# Tuning a nanobody against a Bacillaceae histidine kinase

The surface covered by this nanobody, on a histidine kinase from Bacillaceae, consisted of a helix bearing both hydrophobic and polar side chains, the aromatic loop that follows it, and an earlier stretch rich in acidic residues.

Target sequence, possibly a single domain of the protein: MSTFHQQAAEFKPTLQVVFESKLDEFRMLGFDTVSEDDLWECLVKTIWRKKEDEPRLFQLVEDILSLTVNDYMNYIRIEAFKSPAWQFGESV

Starting nanobody: QLQLVESGGGLVQAGGSLRLSCTASGSFPIMGWFRQGPGKEREFVAVIFWYFEDFYYVDSVKGRFTISRDNAKNTLYLQMNSLKSEDTAVYYCAAEEGVFTSSPYWGKGTRVTVSS

Here is the predicted structure of the unmutated complex.
């Protein structure tokens, strides 16, 4: 069975204009290196991580538009702590 | 592709100071410094997150090095004080856009040599 985000991917062509709007918002706040794929991965690993219902277009639009720079940067911090490339001095 | 350009490296006596700069082609959510000493693996030095002004350092440089950035100029800095011979390395600027399945972007590096 497809996961929520796998089913949501079927809406990507329709969602493109919504992502473009969100990316413009981030660029206006001085954040110009973030891509659509970056935002998608953020949503998959946060808001959409535990969803089990079939995605609806209206809900996907709302989820994208509600994502703030603060939400994105919290996601980045968490992922950086996990990343082998950015190892912050872990010992086990 | 030239997205990150480091400068400020050089030869300095132990106890001295240097300030490294890294000019980026855009605003990255995460930027930092790594270094590679002779015969060693590249190691993390410091990181700064764009929006929160959060920063972290490897223990060996805490209290001596300060990372900062000027978002208007897309420039990352590393102020290095009380330098020791063990700080001798090529220092690399690194940046990432947020997808952690690939390597960060790396600069060419700037050499720092600390003489006794």
């Amino acid at each position: 069975m497809s996961t929520f985000h796998q089913q949501a991917a079927e809406f990507k062509p329709t969602l493109q204009v919504v992502f473009e709007s969100k990316l413009d918002e981030f660029r206006m706040l001085g954040f110009d290196t973030v891509s659509e794929d970056d935002l998608w991965e953020c949503l998959v690993k946060t808001i959409w991580r535990k969803k089990e219902d079939e995605p609806r277009l209206f809900q996907l639009v709302e989820d994208i538009l509600s994502l703030t720079v603060n939400d994105y940067m919290n996601y980045i911090r968490i992922e950086a702590f996990k990343s082998p490339a950015w190892q912050f001095g872990e010992s086990v | 592709q030239l997205q990150l350009v480091e400068s400020g490296g050089g030869l300095v006596q132990a106890g001295g100071s240097l300030r490294l700069s890294c000019t980026a082609s855009g605003s990255f959510p995460i930027m930092g410094w790594f270094r590679q000493g002779p015969g060693k693996e590249r190691e993390f030095v410091a990181v700064i997150f764009w929006y929160f002004e959060d920063f972290y350092y490897v223990d060996s440089v805490k209290g001596r090095f300060t990372i900062s950035r000027d978002n208007a100029k897309n420039t990352l800095y590393l102020q290095m004080n009380s330098l020791k011979s063990e700080d001798t390395a090529v220092y690399y600027c690194a940046a990432e856009e947020g997808v952690f399945t690939s390597s960060p972007y790396w600069g060419k590096g700037t050499r720092v040599t600390v003489s006794s």

Structures and outcomes were computed rather than measured, with each change judged by how a structure prediction rated the interface. Residues are numbered sequentially along each chain, without an antibody numbering scheme. Every change was made in the nanobody, on the best design so far, and compared with that design.

## 1. Isoleucine 30 to leucine

Changing isoleucine 30 to leucine had a positive predicted effect and was carried forward. Both side chains rested against target Ile76 and Trp86. Leucine branches farther from the backbone and may have fitted more comfortably, though the contacts did not distinguish them.

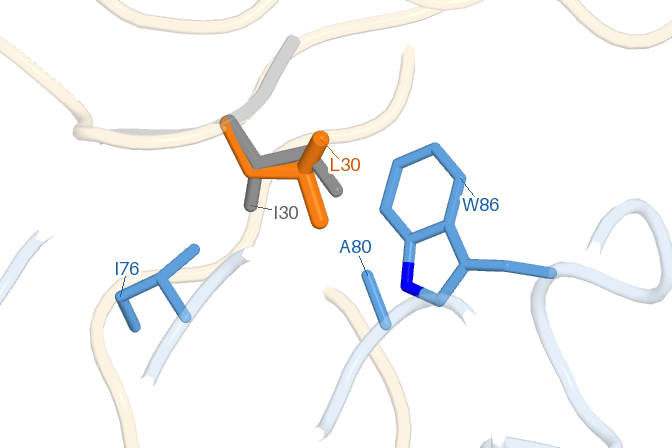
Isoleucine 30 (gray, old) to leucine (orange, new), with target Ile76, Ala80 and Trp86 in blue. Each close-up shows one of several predicted models, with close polar atoms joined by dashes; the text counts only contacts that most of the models share.

## 2. Valine 47 to lysine

With valine 47 changed to lysine, the nanobody was predicted to bind far more weakly, so valine stayed. It had made hydrophobic contact with target Trp86 and Phe88. The variant could not be placed reliably, leaving no new contacts to explain the result.

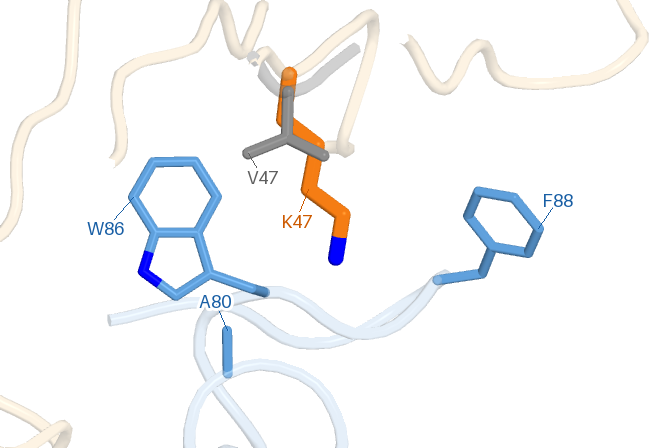
Valine 47 to lysine, near target Ala80, Trp86 and Phe88.

## 3. Alanine 94 to glutamine

Alanine 94 to glutamine had a strongly negative predicted effect and was dropped. Alanine's methyl group had sat against target Trp86, and the variant gave no dependable binding arrangement. There was probably too little room for a longer, polar side chain.

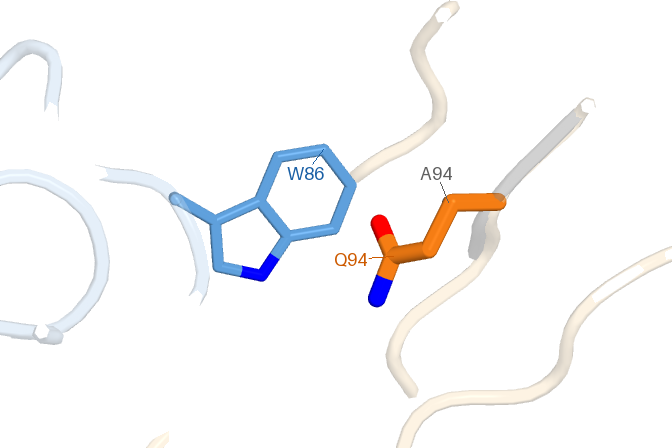
Alanine 94 to glutamine, overlaid on the earlier pose beside target Trp86.

## 4. Proline 29 to phenylalanine

Predicted binding weakened on changing proline 29 to phenylalanine. The new ring kept target Met73 and Ile76 but lost Phe31. Nanobody Glu96 gained a hydrogen bond to target Trp86, while nanobody Ser27 lost its bonds to target Gly30, Asp32 and Thr33. Proline's rigidity may have held its loop in position.

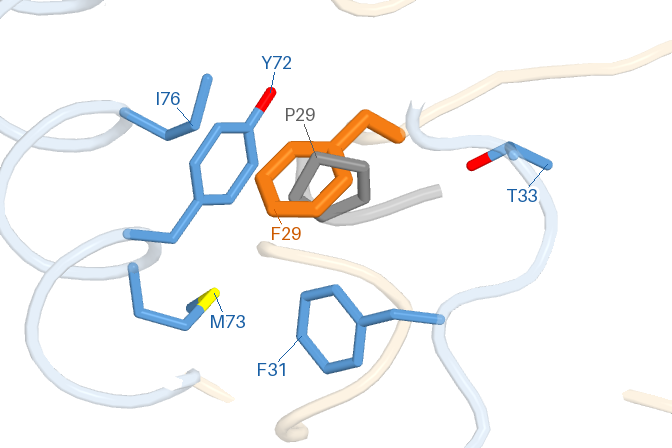
Proline 29 to phenylalanine, with target Phe31, Thr33, Met73 and Ile76.

## 5. Proline 104 to leucine

Proline 104 to leucine was predicted to weaken binding greatly. Proline had lain against target Ala85 and Trp86, whereas the variant's placement was uncertain. The compact ring may have supplied a close fit or a backbone shape that leucine could not.

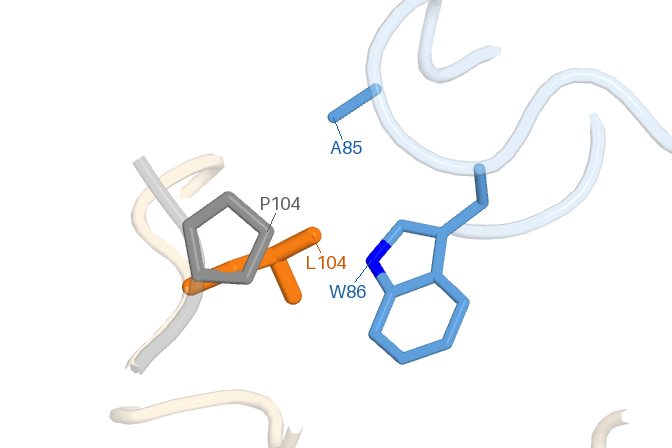
Proline 104 to leucine, overlaid on the earlier pose with target Ala85 and Trp86.

## 6. Methionine 31 to phenylalanine

The predicted effect of methionine 31 to phenylalanine was negative. Either residue only grazed target Trp86, but nanobody Pro29 and Trp50 both lost contact with target Phe31. The stiffer ring probably disturbed its neighbours, outweighing any relief as nanobody Glu97 separated from target Asp38.

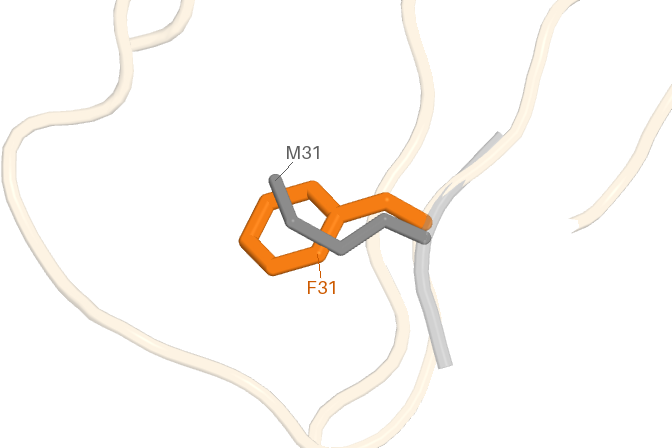
Methionine 31 to phenylalanine, with no target residue near enough to draw.

## 7. Serine 27 to tyrosine

Changing serine 27 to tyrosine gave weaker predicted binding. Backbone hydrogen bonds to target Asp32 and Thr33 survived, but serine's bond to the backbone of target Gly30 gave way to packing against Gly30 and Phe31. Nanobody Phe28 and Pro29 also lost target Thr33 and Phe31, respectively, suggesting that the ring displaced the loop.

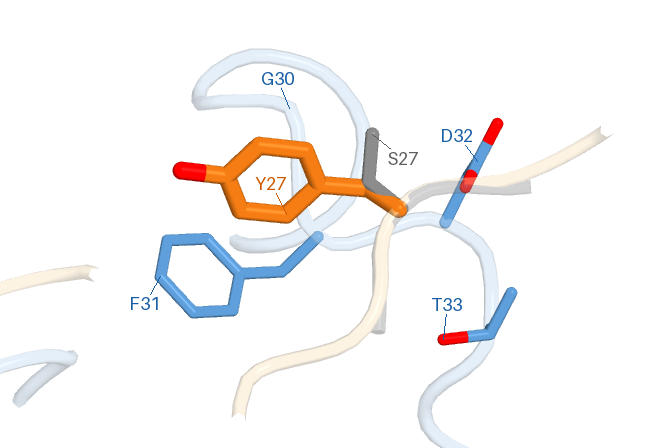
Serine 27 to tyrosine, alongside target Gly30 through Thr33.

## 8. Tyrosine 56 to glutamine

Tyrosine 56 to glutamine lowered the predicted affinity. Tyrosine had hydrogen-bonded to target Arg77 and touched Phe81 and Phe88, of which glutamine retained only Phe88. An aromatic ring with a polar tip seemed better matched to this mixed surface.

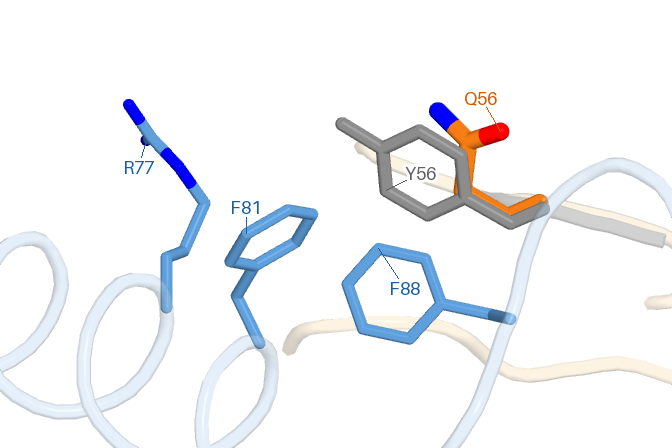
Tyrosine 56 to glutamine, with target Arg77, Phe81 and Phe88.

## 9. Glycine 32 to asparagine

Modelled binding fell sharply when glycine 32 became asparagine. Glycine had only brushed target Trp86, and no trustworthy complex emerged for the variant. Having no side chain here may have left space for the target's tryptophan.

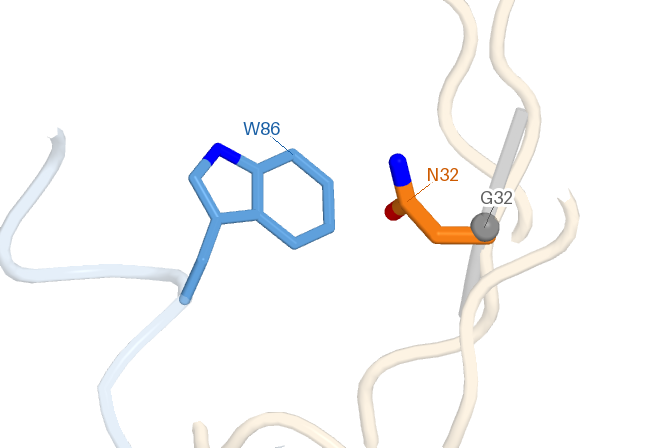
Glycine 32 to asparagine, beside target Trp86.

## 10. Phenylalanine 100 to lysine

Phenylalanine 100 to lysine had a negative predicted effect. The ring had nestled among target Ile76, Glu79, Ala80 and Trp86, while lysine hardly reached target Asp37 and Asp38. Other losses included the backbone hydrogen bond from nanobody Gly98 to target Tyr75. A glancing approach to acidic residues apparently could not replace the aromatic packing.

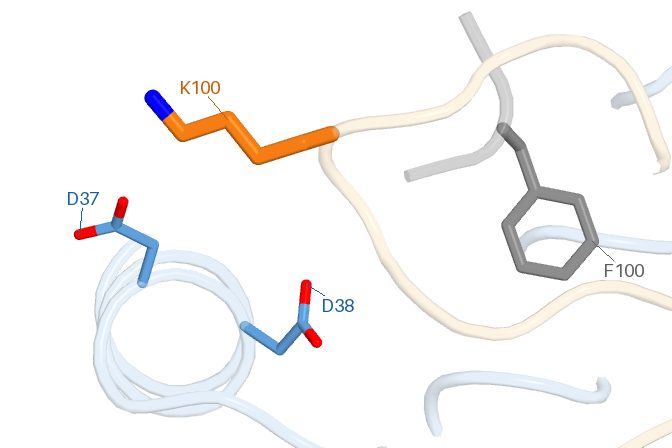
Phenylalanine 100 to lysine, with the old binder overlaid on the new pose near target Asp37 and Asp38.

## 11. Tryptophan 50 to valine

After changing tryptophan 50 to valine, the nanobody was predicted to bind more tightly, and Val50 joined Leu30 in the best design so far. Tryptophan had touched target Gly30, Phe31 and Met73, but valine touched only Phe31. Nanobody Phe52 gained target Asn74, while nanobody Pro29 and Phe49 lost target Ile76 and Met73, respectively. These contacts did not readily explain the gain, although less bulk may have let the surfaces settle together.

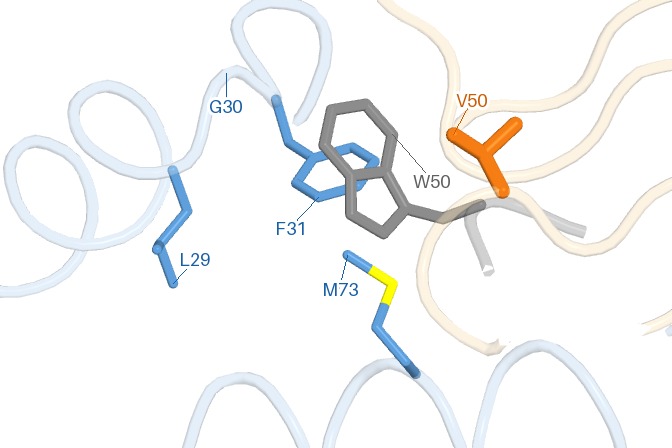
Tryptophan 50 to valine, with target Leu29, Gly30, Phe31 and Met73.

## 12. Phenylalanine 28 to serine

Phenylalanine 28 to serine made predicted binding much weaker. Packing against target Thr33 dwindled to a marginal touch, and nanobody Glu97 lost that residue too. Nanobody Pro29 and Val50 both came away from target Phe31, so the ring may have braced several binding loops.

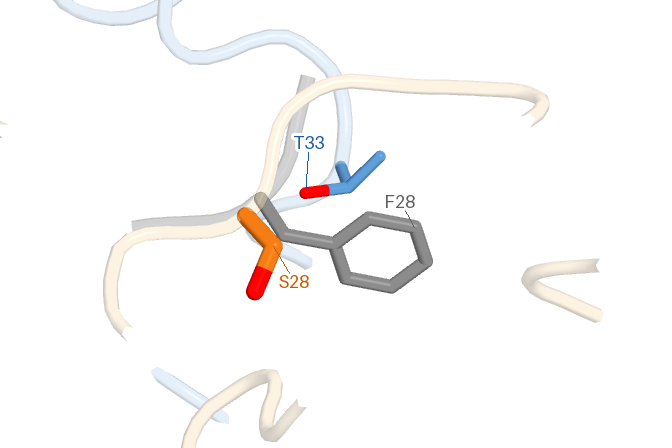
Phenylalanine 28 to serine, next to target Thr33.

## 13. Proline 104 to asparagine

With proline 104 changed to asparagine, the design was predicted to bind more weakly. Asparagine lost target Ala85 and scarcely met Trp86. Nanobody Phe34 picked up target Ala85, but nanobody Pro29 and Gly98 lost target Phe31 and Tyr75, respectively. Together with the leucine result, this suggested that proline's shape mattered more than hydrophobicity alone.

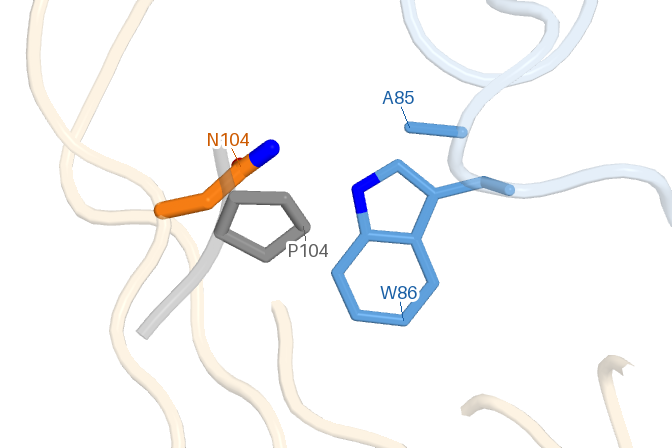
Proline 104 to asparagine, with target Ala85 and Trp86.

## 14. Glycine 98 to lysine

The predicted effect of glycine 98 to lysine was strongly negative. Glycine's backbone had hydrogen-bonded to target Tyr75, and the variant had no reliable placement. The loop may have needed glycine's small size or its unusual backbone angles.

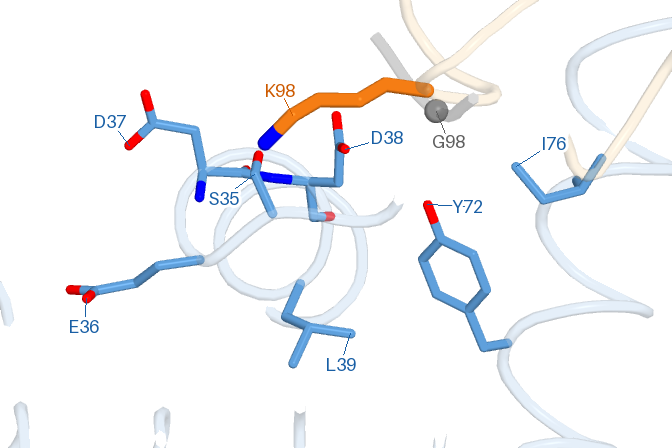
Glycine 98 to lysine, overlaid on the earlier pose near target Ser35 through Leu39, Tyr72 and Ile76.

## 15. Glycine 32 to tryptophan

Glycine 32 to tryptophan caused a large drop in predicted binding. Glycine had lain just within reach of target Trp86, and the new complex was too uncertain to interpret. As with asparagine, crowding was a plausible cause.

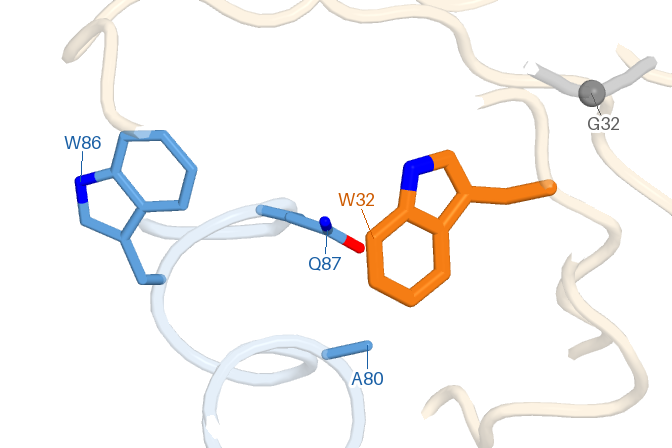
Glycine 32 to tryptophan, with target Ala80, Trp86 and Gln87.

## 16. Phenylalanine 52 to methionine

Changing phenylalanine 52 to methionine weakened modelled binding. The ring had spanned target Met73, Asn74 and Arg77, whereas methionine reached only Met73. Nearby contacts were both gained and lost, but a broad, flat side chain seemed to cover this helix better than a flexible one.

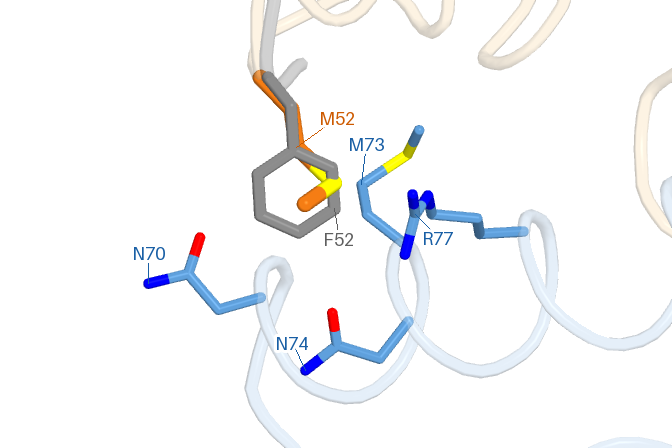
Phenylalanine 52 to methionine, with target Asn70, Met73, Asn74 and Arg77.

## 17. Tyrosine 51 to proline

Tyrosine 51 to proline left the nanobody predicted to bind far more weakly. Proline kept target Phe31 and Met73 but lost Val69 and Asn70. Nanobody Val50 also lost target Phe31, and nanobody Phe52 lost target Asn74 and Arg77. Besides having less reach, proline probably distorted the loop.

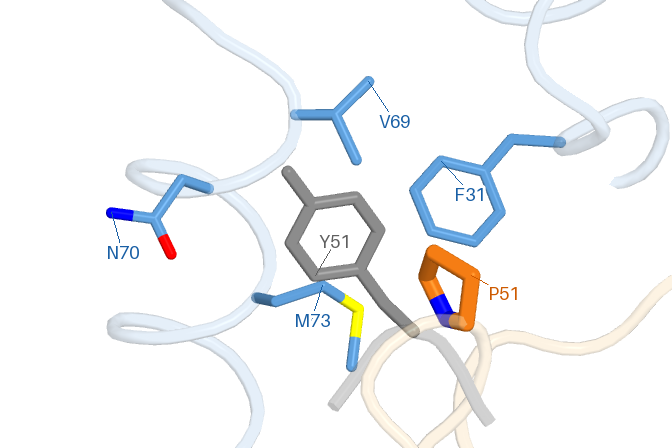
Tyrosine 51 to proline, with target Phe31, Val69, Asn70 and Met73.

## 18. Valine 47 to lysine

Valine 47 to lysine, now made on the design carrying Val50, had a positive predicted effect and was kept. Where valine had rested on target Trp86 and Phe88, lysine lay against Phe81 and Trp86 and hydrogen-bonded to the backbone of Trp86 and Phe88. Its hydrocarbon stem can line aromatic rings while its amino group reaches backbone oxygens.

Only position 50 differed from trial 2, where the predicted effect had been strongly negative. Removing that tryptophan may have allowed a fit that accommodated lysine.

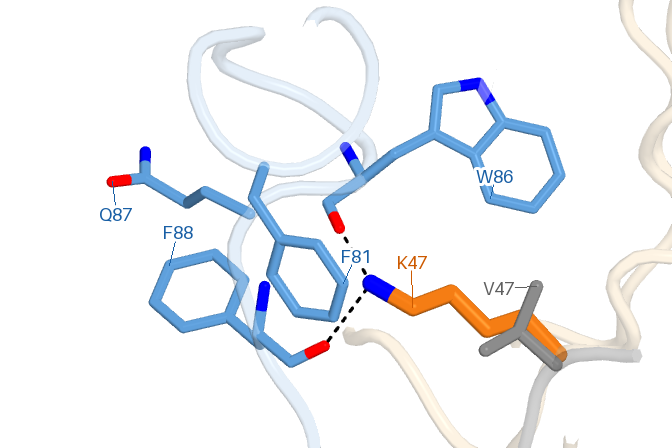
Valine 47 to lysine, with target Phe81, Trp86, Gln87 and Phe88.

## 19. Glutamate 97 to lysine

Glutamate 97 to lysine tightened predicted binding and was retained. Glutamate had placed a negative charge close to target Asp38. Lysine formed a salt bridge there and added a hydrogen bond to target Ser35, while preserving the contact with Thr33 and the backbone bond to Tyr72. Turning repulsion into attraction was the likely benefit.

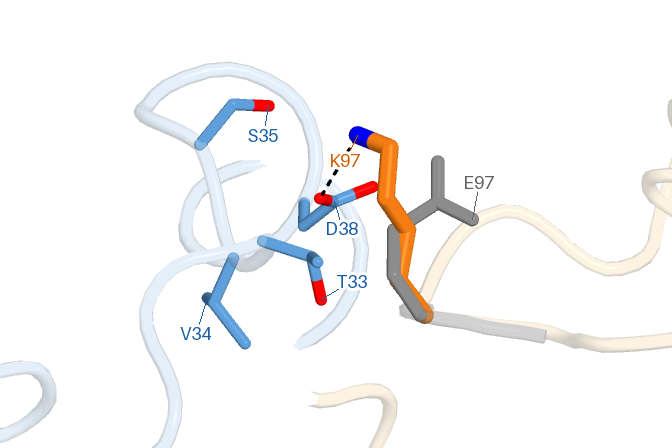
Glutamate 97 to lysine, with target Thr33, Val34, Ser35 and Asp38.

## The final design and what the target favored

The best design overall carried Leu30, Lys47, Val50 and Lys97. It was predicted to bind far more tightly than the start, with a confidently modelled interface.

Final nanobody: QLQLVESGGGLVQAGGSLRLSCTASGSFPLMGWFRQGPGKEREFVAKIFVYFEDFYYVDSVKGRFTISRDNAKNTLYLQMNSLKSEDTAVYYCAAEKGVFTSSPYWGKGTRVTVSS

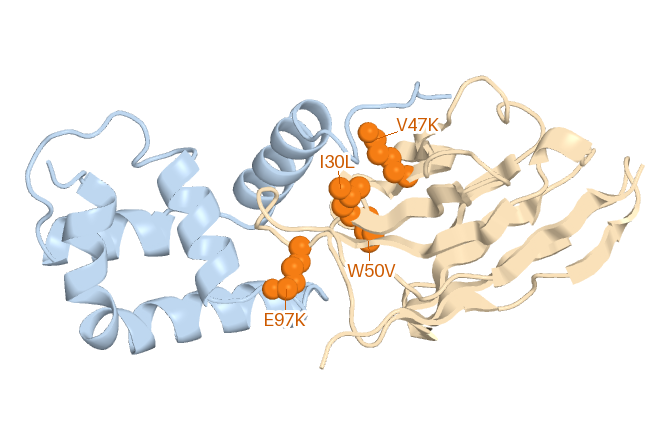
The final complex, with the target pale blue, the nanobody pale orange and side chains that differ from the start as orange spheres.

The predictions favored a close enclosure around target Trp86, formed by nanobody Leu30, Phe34, Lys47, Ala94, Glu96, Phe100 and Pro104, with Gly32 apparently leaving room. Along the target helix from Val69 to Phe81, they favored aromatic side chains at nanobody positions 51, 52, 56 and 100.

Near target Gly30 to Thr33, the preferred nanobody residues were a small hydrogen-bonding serine at 27, phenylalanine at 28, proline at 29 and a compact valine at 50. Lysine at 97 suited target Asp38, whereas lysine at 47 helped only once Val50 was present.

The predictions argued against enlarging nanobody positions 31, 32, 94 or 98, replacing the prolines at 29 and 104, removing the aromatic rings that covered the helix, or facing target Asp38 with another negative charge.